# Questions about a nanobody against the ribonuclease P protein component

The target is the ribonuclease P protein component from the Terrabacteria group, and residues in both chains are numbered sequentially along the sequences shown.

Target sequence: MNRKYSLKKNRDIEKLIQAKHSVGNKYYAIYYQSGDLKIAVSPSRKIKSAVARNYEKRVAKEILRPLLPNLSGITMLLIIKNTVQELSFIEKKDQIEFLIKKIIKEKK

Starting nanobody (binder) sequence: QVQLQESGGGLVQAGGSLRLSCAASGRDSDLLDMGWFRQAPGKEREFVAAIYSLSGDTKYVDSVKGRFTISRDNSKNTVYLEMNSLKPEDTAVYYCGAAWNPTSSYLSLSKIEYWGQGTQVTVSS

Here is the predicted structure of the unmutated complex.
């Protein structure tokens, strides 16, 4: 993912969580609001291994990267739940894309 | 409501080519994942190819890889299936299918929410 799209400041992440715009399922949650295109990806602490957390973060970022043209005007935080460890890459892609479709529909 | 309209089927000699089109209409239909399926006489409907709306990723059944190409024109909200090097075993009714929320590696039959009417493709020897 291009570094210019990374959401880095804790204060900004906390504002997203408080903004009350979210979508989610068993595997992921996305908090979002209008703003510059900025993205944070945060794995759940319930994923015990640091290697597993880094892997899931990397996978989610790879899935999001081709979707960025659809996300202009959105600042978001993607939360990775521990249940993703039961999913294949394609299943993770499907789950993330479905949530992104919900966000795009809500903006229309 | 979402509607799918196929076109482009017909009769062609083995080794020939056809281009199928599926025009989608309805609210938010640009967000549908779409694909082509086919049903030969006496057989069950089978997956042929899919294209995912946001990523543009494509998938194909092995028997058509290298011969068929799925593509999408977002300005027309239309999906195409370019079929080259056609064989008699490609003879079938070809259906356009679409879904909001596919799961697994294919756009599976059980997840299709909208179907077109089908278009006949006949490949003669």
């Amino acid at each position: 993912m291009n570094r210019k799209y990374s959401l880095k400041k804790n204060r900004d992440i906390e504002k997203l969580i408080q903004a009350k715009h979210s979508v989610g399922n068993k595997y992921y949650a996305i908090y979002y609001q209008s703003g510059d295109l900025k993205i944070a990806v945060s794995p759940s602490r319930k994923i015990k291994s640091a290697v597993a957390r880094n892997y899931e973060k990397r996978v989610a970022k790879e899935i999001l990267r081709p979707l960025l043209p659809n996300l202009s005007g959105i600042t978001m935080l993607l939360i990775i739940k521990n249940t993703v460890q039961e999913l294949s890459f394609i299943e993770k892609k499907d789950q993330i894309e479905f949530l992104i479709k919900k966000i795009i529909k809500e903006k229309k | 409501q979402v509607q799918l309209q196929e076109s482009g089927g017909g009769l062609v000699q083995a080794g020939g080519s056809l281009r199928l089109s599926c025009a989608a209409s309805g609210r938010d239909s640009d967000l549908l994942d779409m694909g082509w399926f086919r049903q030969a006489p006496g057989k069950e409907r089978e997956f042929v190819a899919a294209i995912y709306s946001l990523s543009g990723d494509t998938k194909y059944v092995d028997s058509v890889k290298g011969r068929f190409t799925i593509s999408r024109d977002n300005s027309k909200n239309t999906v195409y299936l370019e079929m080259n090097s056609l064989k008699p075993e490609d003879t079938a009714v070809y259906y356009c299918g679409a879904a909001w929320n596919p799961t697994s590696s294919y756009l599976s039959l059980s997840k299709i929410e909208y179907w077109g009417q089908g278009t006949q493709v006949t490949v003669s020897s």

Every structure and every change in binding described here is a model's prediction; none of it has been measured.

1. What happens when D33L puts a greasy side chain in place of an acidic one in the binder's CDR1? By the model, the nanobody becomes far less likely to bind, so the incumbent, meaning the best design so far and here the starting one, stays. Its D33 forms a salt bridge with the target's K101, at the cost of sitting near E97, another negative charge. With L33 the model finds no placement it trusts. The likely reason is that leucine has no charge to offer the lysine.

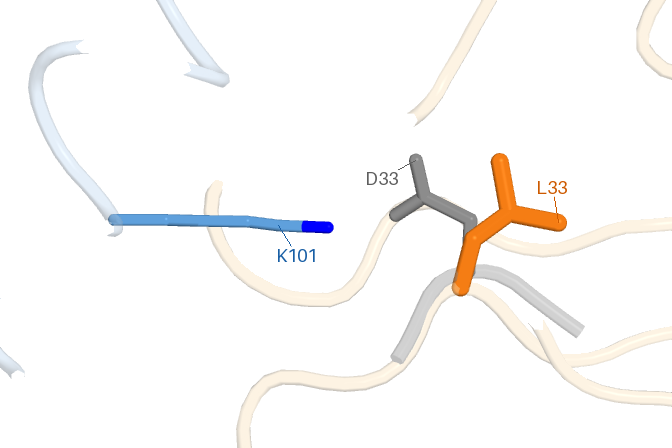
Close-up of D33L with the target's K101; the old side chain is gray, the new one orange and the target blue. Throughout, dashed lines are the polar contacts of just the one model drawn; the discussion ignores those that don't recur across predictions.

2. Does W100F, a smaller aromatic ring in CDR3, suit the target better or worse than tryptophan? It is predicted to boost binding, and the new design becomes the incumbent. W100 packs against the target's K105, while its backbone hydrogen-bonds to K101. F100 keeps that backbone bond and packs on F98, K101 and K105. Elsewhere, the binder's D28 gains a salt bridge with K105 and S55 comes to rest on P66. The smaller ring probably fits more easily among these side chains.

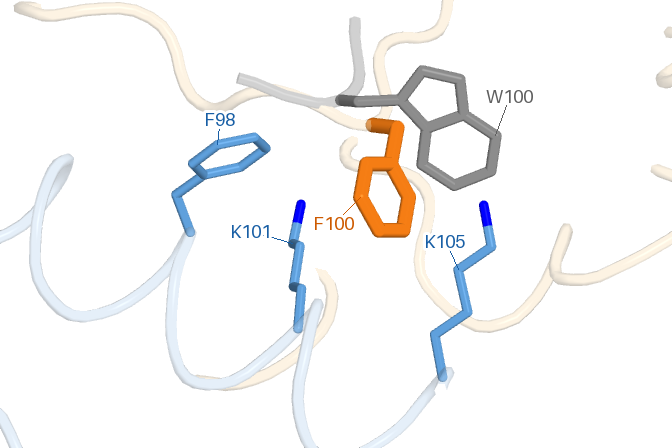
Close-up of W100F with the target's F98, K101 and K105.

3. How much does the side chain at position 31 of CDR1 matter, if L31G removes it? A great deal, by the model: the change is predicted to destabilize the complex severely, and the incumbent is kept. L31 lies against the target's I104 and K105, and its backbone hydrogen-bonds to K101. G31 leaves the model without a reliable pose. Glycine has no side chain to cover the greasy I104, which probably accounts for much of the loss.

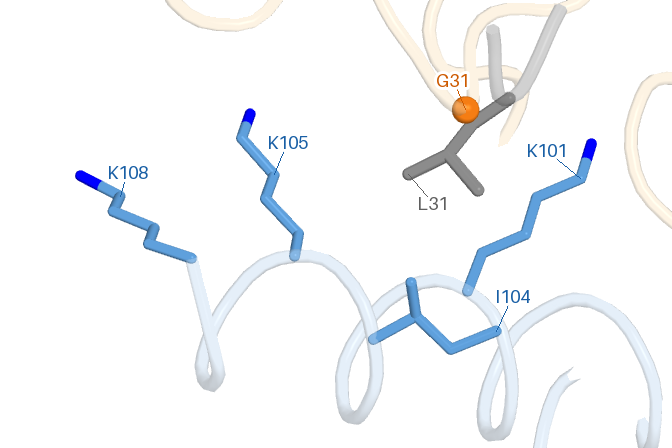
Close-up of L31G with the target's K101, I104, K105 and K108.

4. Can Y52G, in CDR2, matter when neither the old residue nor the new one has a steady contact with the target? The model says it can: the variant is more likely to bind and takes over as the incumbent. The differences appear at other binder residues. S53 gains a hydrogen bond to the target's K101 and S104 gains one to D94, while S55 lets go of P66. These shifts accompany the gain, but they don't show how losing the tyrosine would cause it.

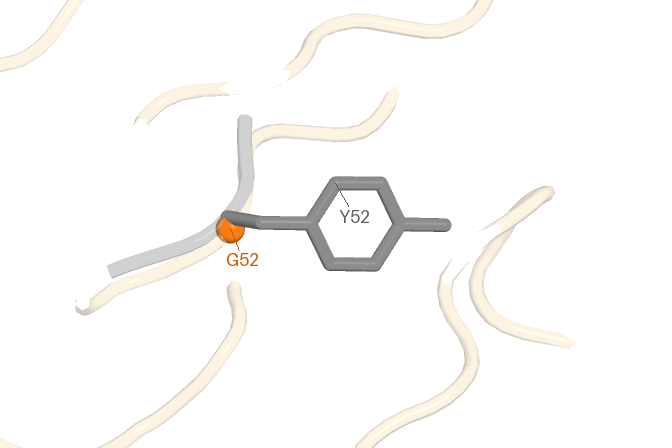
Close-up of Y52G, where no target residue is close enough to be drawn.

5. What if two smaller adjustments are made together, D33T in CDR1 and L54I in CDR2? The pair is predicted to diminish binding greatly, and the incumbent stands. In it, D33 pairs with the target's K101, and L54 packs on L67, N70, I100, K101 and I104 while its backbone hydrogen-bonds to N70. With both changes no trustworthy pose remains. Threonine lacks the charge that D33 offers K101, which may be part of the reason, but this trial can't divide the blame between the two positions.

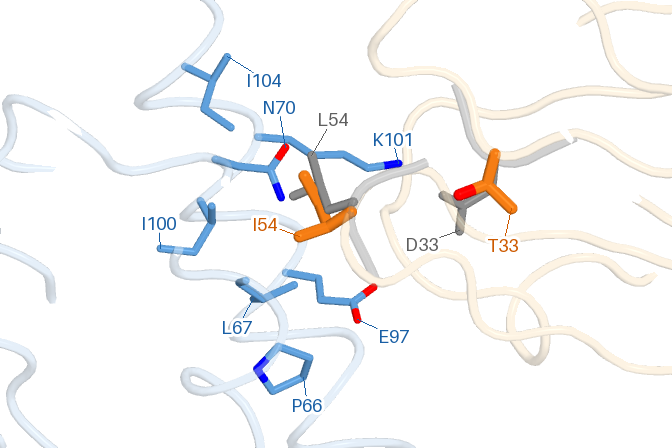
Close-up of D33T and L54I, laid onto the earlier design's pose, with the target's P66, L67, N70, E97, I100, K101 and I104.

6. Would a large aromatic side chain help at position 101 of CDR3, as in N101Y? It makes no real difference: the variant is about as likely to bind, by the model, and the incumbent is retained. N101 already packs on the target's F98, and Y101 does the same. The added ring brings no new steady contact, which agrees with the flat result.

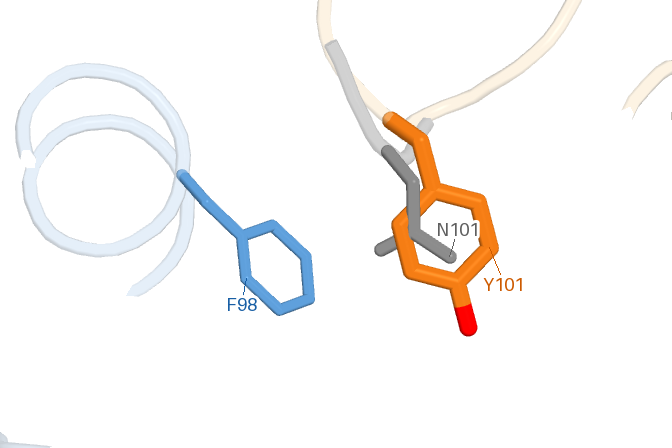
Close-up of N101Y with the target's F98.

7. How does the binder fare when L31T shortens a CDR1 side chain and D57E lengthens an acidic one in CDR2? It is far less likely to bind, by the model, and isn't carried forward. T31 keeps the backbone hydrogen bond to the target's K101 but no longer packs on I104 and K105. E57 keeps the salt bridge that D57 makes with K93, and S53 loses its hydrogen bond to K101. The smaller, more polar threonine is the likelier culprit, though the two changes aren't separated here.

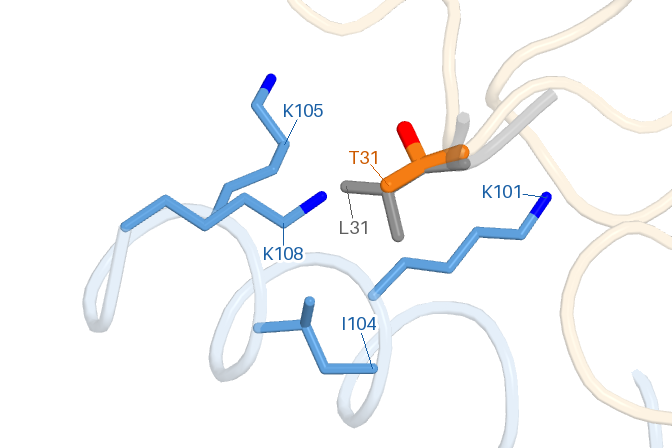
Close-up of L31T with the target's K101, I104, K105 and K108.

8. What does L54G reveal by stripping the side chain from position 54 in CDR2? The complex is predicted to be strongly destabilized, and the incumbent remains. L54 lies over the target's L67, N70, I100, K101 and I104. Once it is glycine, the model can't settle on a pose. As this change is made alone, it points directly to position 54, and the probable cause is the loss of a greasy side chain from a largely greasy patch.

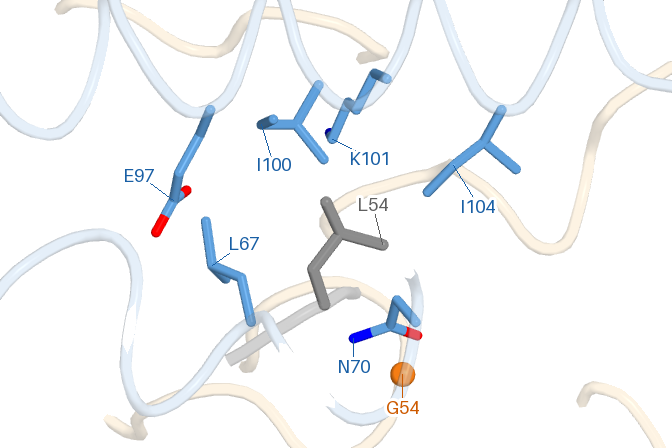
Close-up of L54G, laid onto the earlier design's pose, with the target's L67, N70, E97, I100, K101 and I104.

9. Is there anything to be had from L32F, a bulkier greasy residue next to L31 in CDR1? Hardly: predicted binding is essentially unchanged, so the incumbent stays. Both L32 and F32 only graze the target's K101. Around them, the binder's S104 gains a hydrogen bond to K93, D33 moves out of E97's reach, and L54 loses its backbone hydrogen bond to N70. A side chain this marginal to the interface probably has little influence.

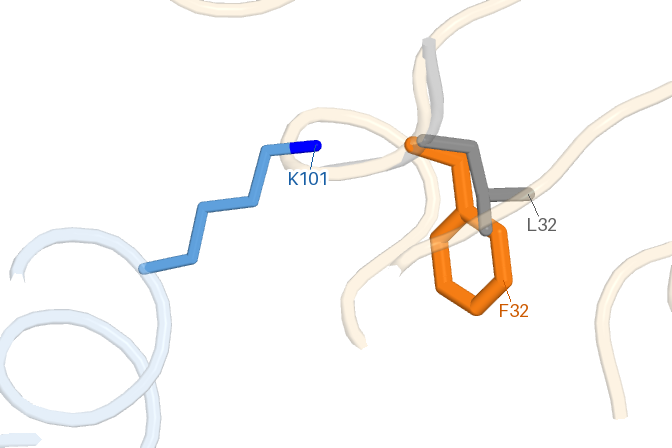
Close-up of L32F with the target's K101.

10. Could a flexible greasy side chain replace the proline in CDR3, as P102I proposes? The change is predicted to diminish binding, and the incumbent holds. P102 packs on the target's D94, E97 and F98, whereas I102 has only a slight touch on D94. F100 also loses its packing on F98, and L54 its backbone hydrogen bond to N70. Greasiness alone evidently doesn't replace the proline, perhaps because isoleucine's different shape fits less well here.

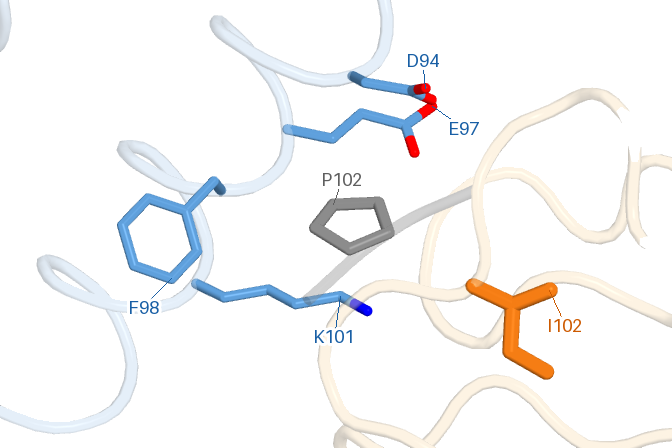
Close-up of P102I with the target's D94, E97, F98 and K101.

11. If position 54 needs bulk, does L54F serve, here combined with S105A in CDR3? By the model this design is much less likely to bind, and it is set aside. F54 still packs on the target's L67, N70, I100, K101 and I104, and adds E97, but its backbone bond to N70 is gone. A105, like S105, makes only light contact. D28 loses its salt bridge with K105, while S55 gains a hydrogen bond to K93. The larger ring may crowd the site, though the contacts alone don't explain so big a drop, and the changes came together.

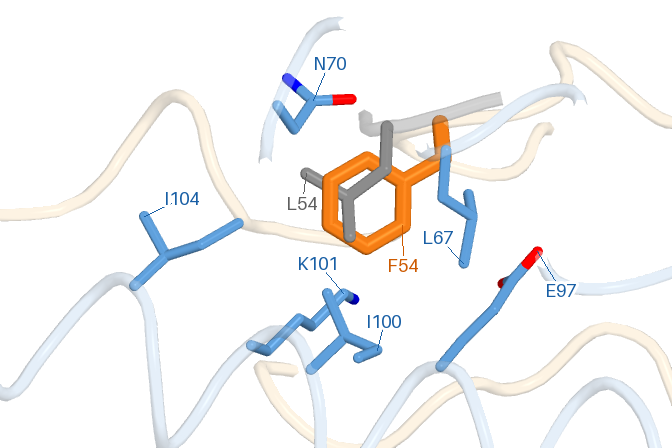
Close-up of L54F with the target's L67, N70, E97, I100, K101 and I104.

12. Does P102V, with a smaller branched side chain than isoleucine, suit position 102? It is predicted to destabilize the complex, and the incumbent is unchanged. V102 gives up the proline's packing on the target's D94, E97 and F98, and has a backbone hydrogen bond to K101 instead. The neighbouring T103 gains packing and a hydrogen bond at D94, but S53 loses its bond to K101 and L54 its hold on L67. As with isoleucine, the proline's packing isn't recovered, which probably contributes.

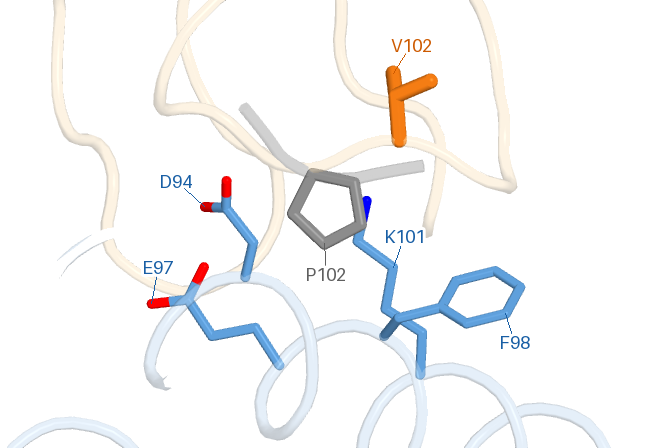
Close-up of P102V with the target's D94, E97, F98 and K101.

13. What comes of F100Y together with S104W, both in CDR3? Overall, nothing much: the pair is predicted to bind about as well as the incumbent, which therefore stays. Y100 keeps the backbone hydrogen bond to the target's K101 but loses F100's packing on F98, K101 and K105. W104 keeps its backbone bond to D94 and packs there, giving up S104's packing on K93. S105 now hydrogen-bonds to D94 as well. Gains and losses may cancel, but the pair can't show what either change does alone.

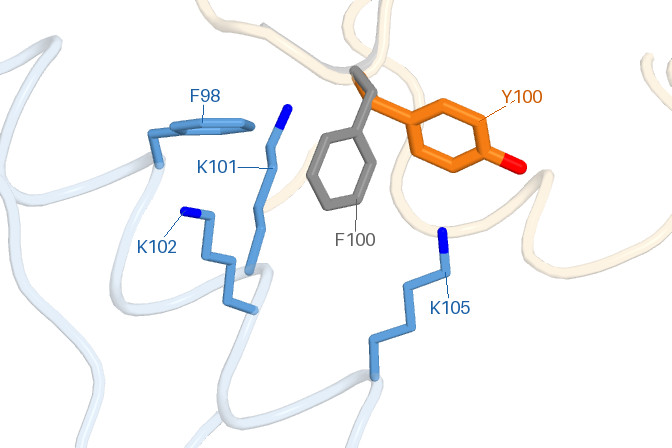
Close-up of F100Y with the target's F98, K101, K102 and K105.

14. Now that position 52 is glycine, would the original tryptophan do better at position 100, as F100W tests? The model predicts weaker binding, and the phenylalanine is kept. W100 retains the backbone hydrogen bond to the target's K101 and packing on K105, but not the packing on F98 and K101. L54 also loses its contacts with N70. The comparison with tryptophan comes out the same way as before, again suggesting that the bulkier ring fits less well.

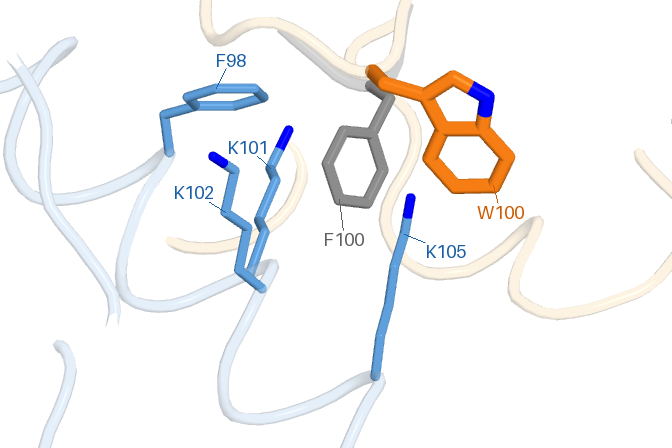
Close-up of F100W with the target's F98, K101, K102 and K105.

15. What does a long, positively charged side chain do at position 104 of CDR3, in S104K? It makes the binder less likely to bind, by the model, and the incumbent stays. S104 packs on the target's K93 and hydrogen-bonds to D94 through both backbone and side chain. K104 keeps only the backbone bond, and L54 loses its own to N70. Placing a positive charge near K93 is probably unfavourable, even with the acidic D94 close by.

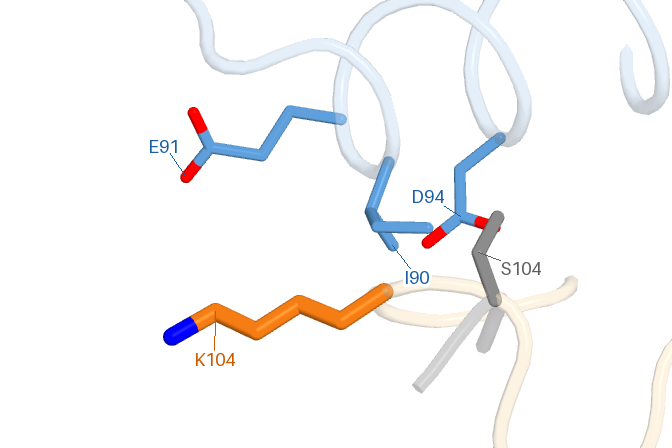
Close-up of S104K, the old binder laid onto the new pose, with the target's I90, E91 and D94.

16. Is it the shape or the charge of D33 that counts, given that D33N alters little but the charge? This change is predicted to diminish binding severely, so the aspartate is kept. N33 still reaches the target's K101, but with a hydrogen bond in place of the salt bridge. F100 also loses its packing on F98, K101 and K105. Since asparagine is nearly the same size, the missing negative charge is the likeliest cause.

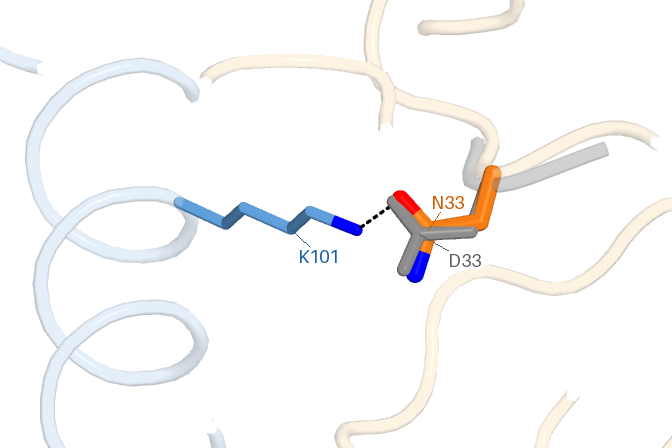
Close-up of D33N with the target's K101.

17. Does N101F, an aromatic ring without tyrosine's hydroxyl, do anything at position 101? Predicted binding is about level with the incumbent, which isn't replaced. N101 packs on the target's F98; F101 does too, and adds packing on D94. The extra contact with a charged residue is probably worth little to a greasy ring.

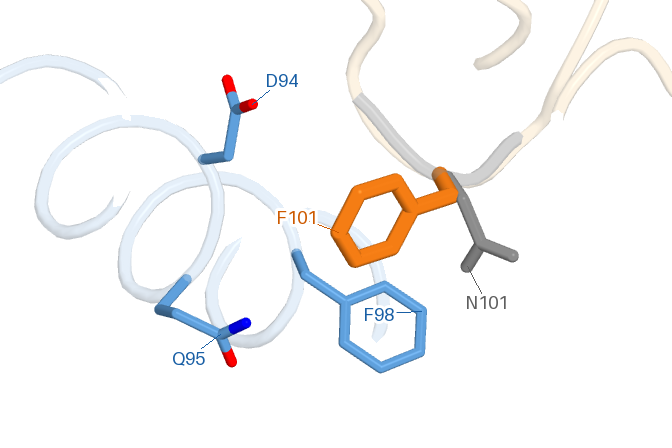
Close-up of N101F with the target's D94, Q95 and F98.

18. How does CDR3 respond to F100I and S104P made together? Very poorly, by the model: the complex is predicted to be strongly destabilized, and the incumbent survives. I100 merely brushes the target's K101, without F100's packing or backbone hydrogen bond. P104 touches I90, E91, D94 and Q95 only lightly and loses the bonds to D94, though S105 picks up a backbone bond there. P102 also lets go of E97. Losing the aromatic ring may matter, but the two changes can't be told apart.

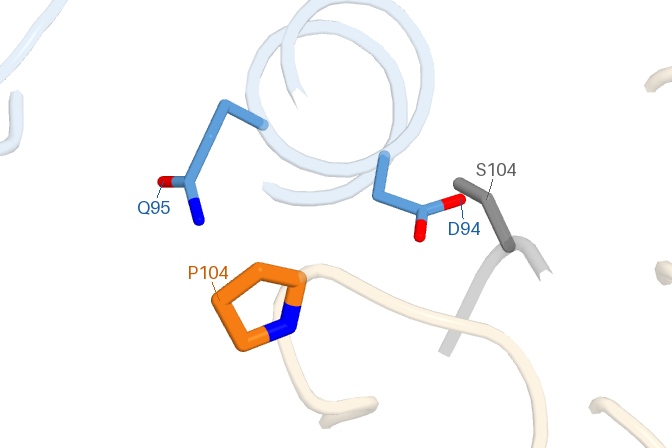
Close-up of S104P, the old binder laid onto the new pose, with the target's D94 and Q95.

19. What if N101Y is tried again, this time with Y106S further along CDR3? The pair is predicted to boost binding, and the design becomes the incumbent. Y101 packs on the target's D94 and F98 and hydrogen-bonds to Q95. Y106 has no steady contact, while S106 hydrogen-bonds to D94. N101Y alone left binding level, so the gain depends on Y106S, either by itself or in combination; Y106S was never tried alone. The small polar serine probably suits the charged D94.

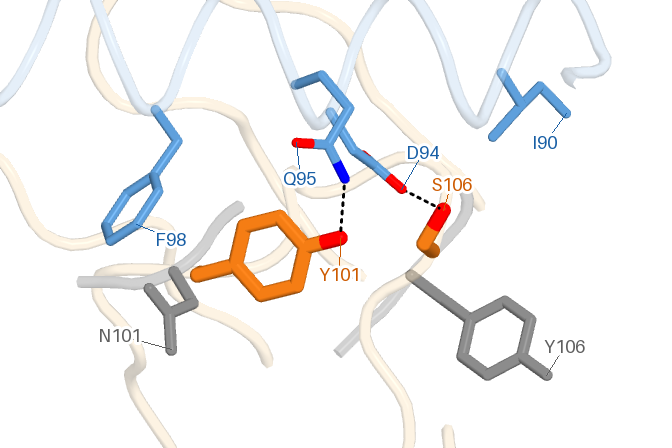
Close-up of N101Y and Y106S with the target's I90, D94, Q95 and F98.

The best design overall is the one from trial 19, which carries W100F, Y52G, N101Y and Y106S and is predicted to bind far better than the starting nanobody.

Final nanobody sequence: QVQLQESGGGLVQAGGSLRLSCAASGRDSDLLDMGWFRQAPGKEREFVAAIGSLSGDTKYVDSVKGRFTISRDNSKNTVYLEMNSLKPEDTAVYYCGAAFYPTSSSLSLSKIEYWGQGTQVTVSS

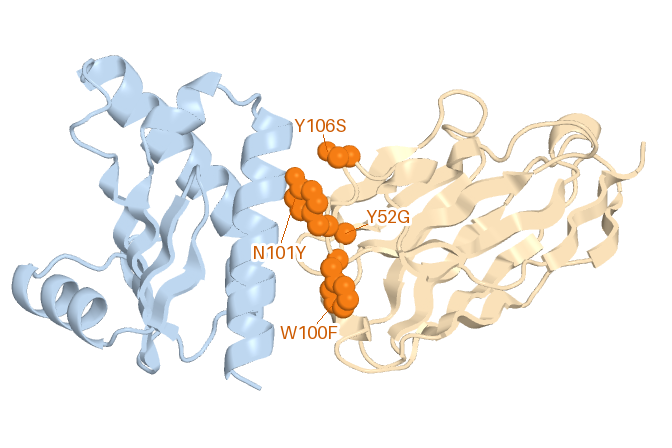
The whole final complex, with the target pale blue, the binder pale orange and the side chains that differ from the start shown as orange spheres.

What does this target want from a binder? The predictions favor negative charge facing its lysines. D33 is the clearest case: leucine and asparagine each cost a great deal alone, and threonine did so alongside another change. D28, D30 and D57 also pair with lysines in the final model, at K108 and K93, but were not tested alone, and D57E kept its salt bridge.

The greasy patch around L67, I100 and I104 favors leucine at positions 31 and 54. Glycine fails badly at both. Threonine at 31, and isoleucine or phenylalanine at 54, did as badly, though always with a second change.

In CDR3, position 100 favors phenylalanine over tryptophan. Tyrosine was tolerated beside S104W, while isoleucine appeared only in a failing pair. Proline is preferred to isoleucine or valine at 102. Position 104 is better without a lysine, and serine serves well. Position 101 is permissive: asparagine, tyrosine and phenylalanine come out level when exchanged alone. Serine at 106 looks promising near D94, with the reservation that it was tested only beside Y101.

Away from direct contact, glycine at 52 is favored for reasons the contacts leave open, and position 32 accepts leucine or phenylalanine. The changes to avoid are those that remove the charge at 33, trim the leucines at 31 and 54, or add positive charge at 104.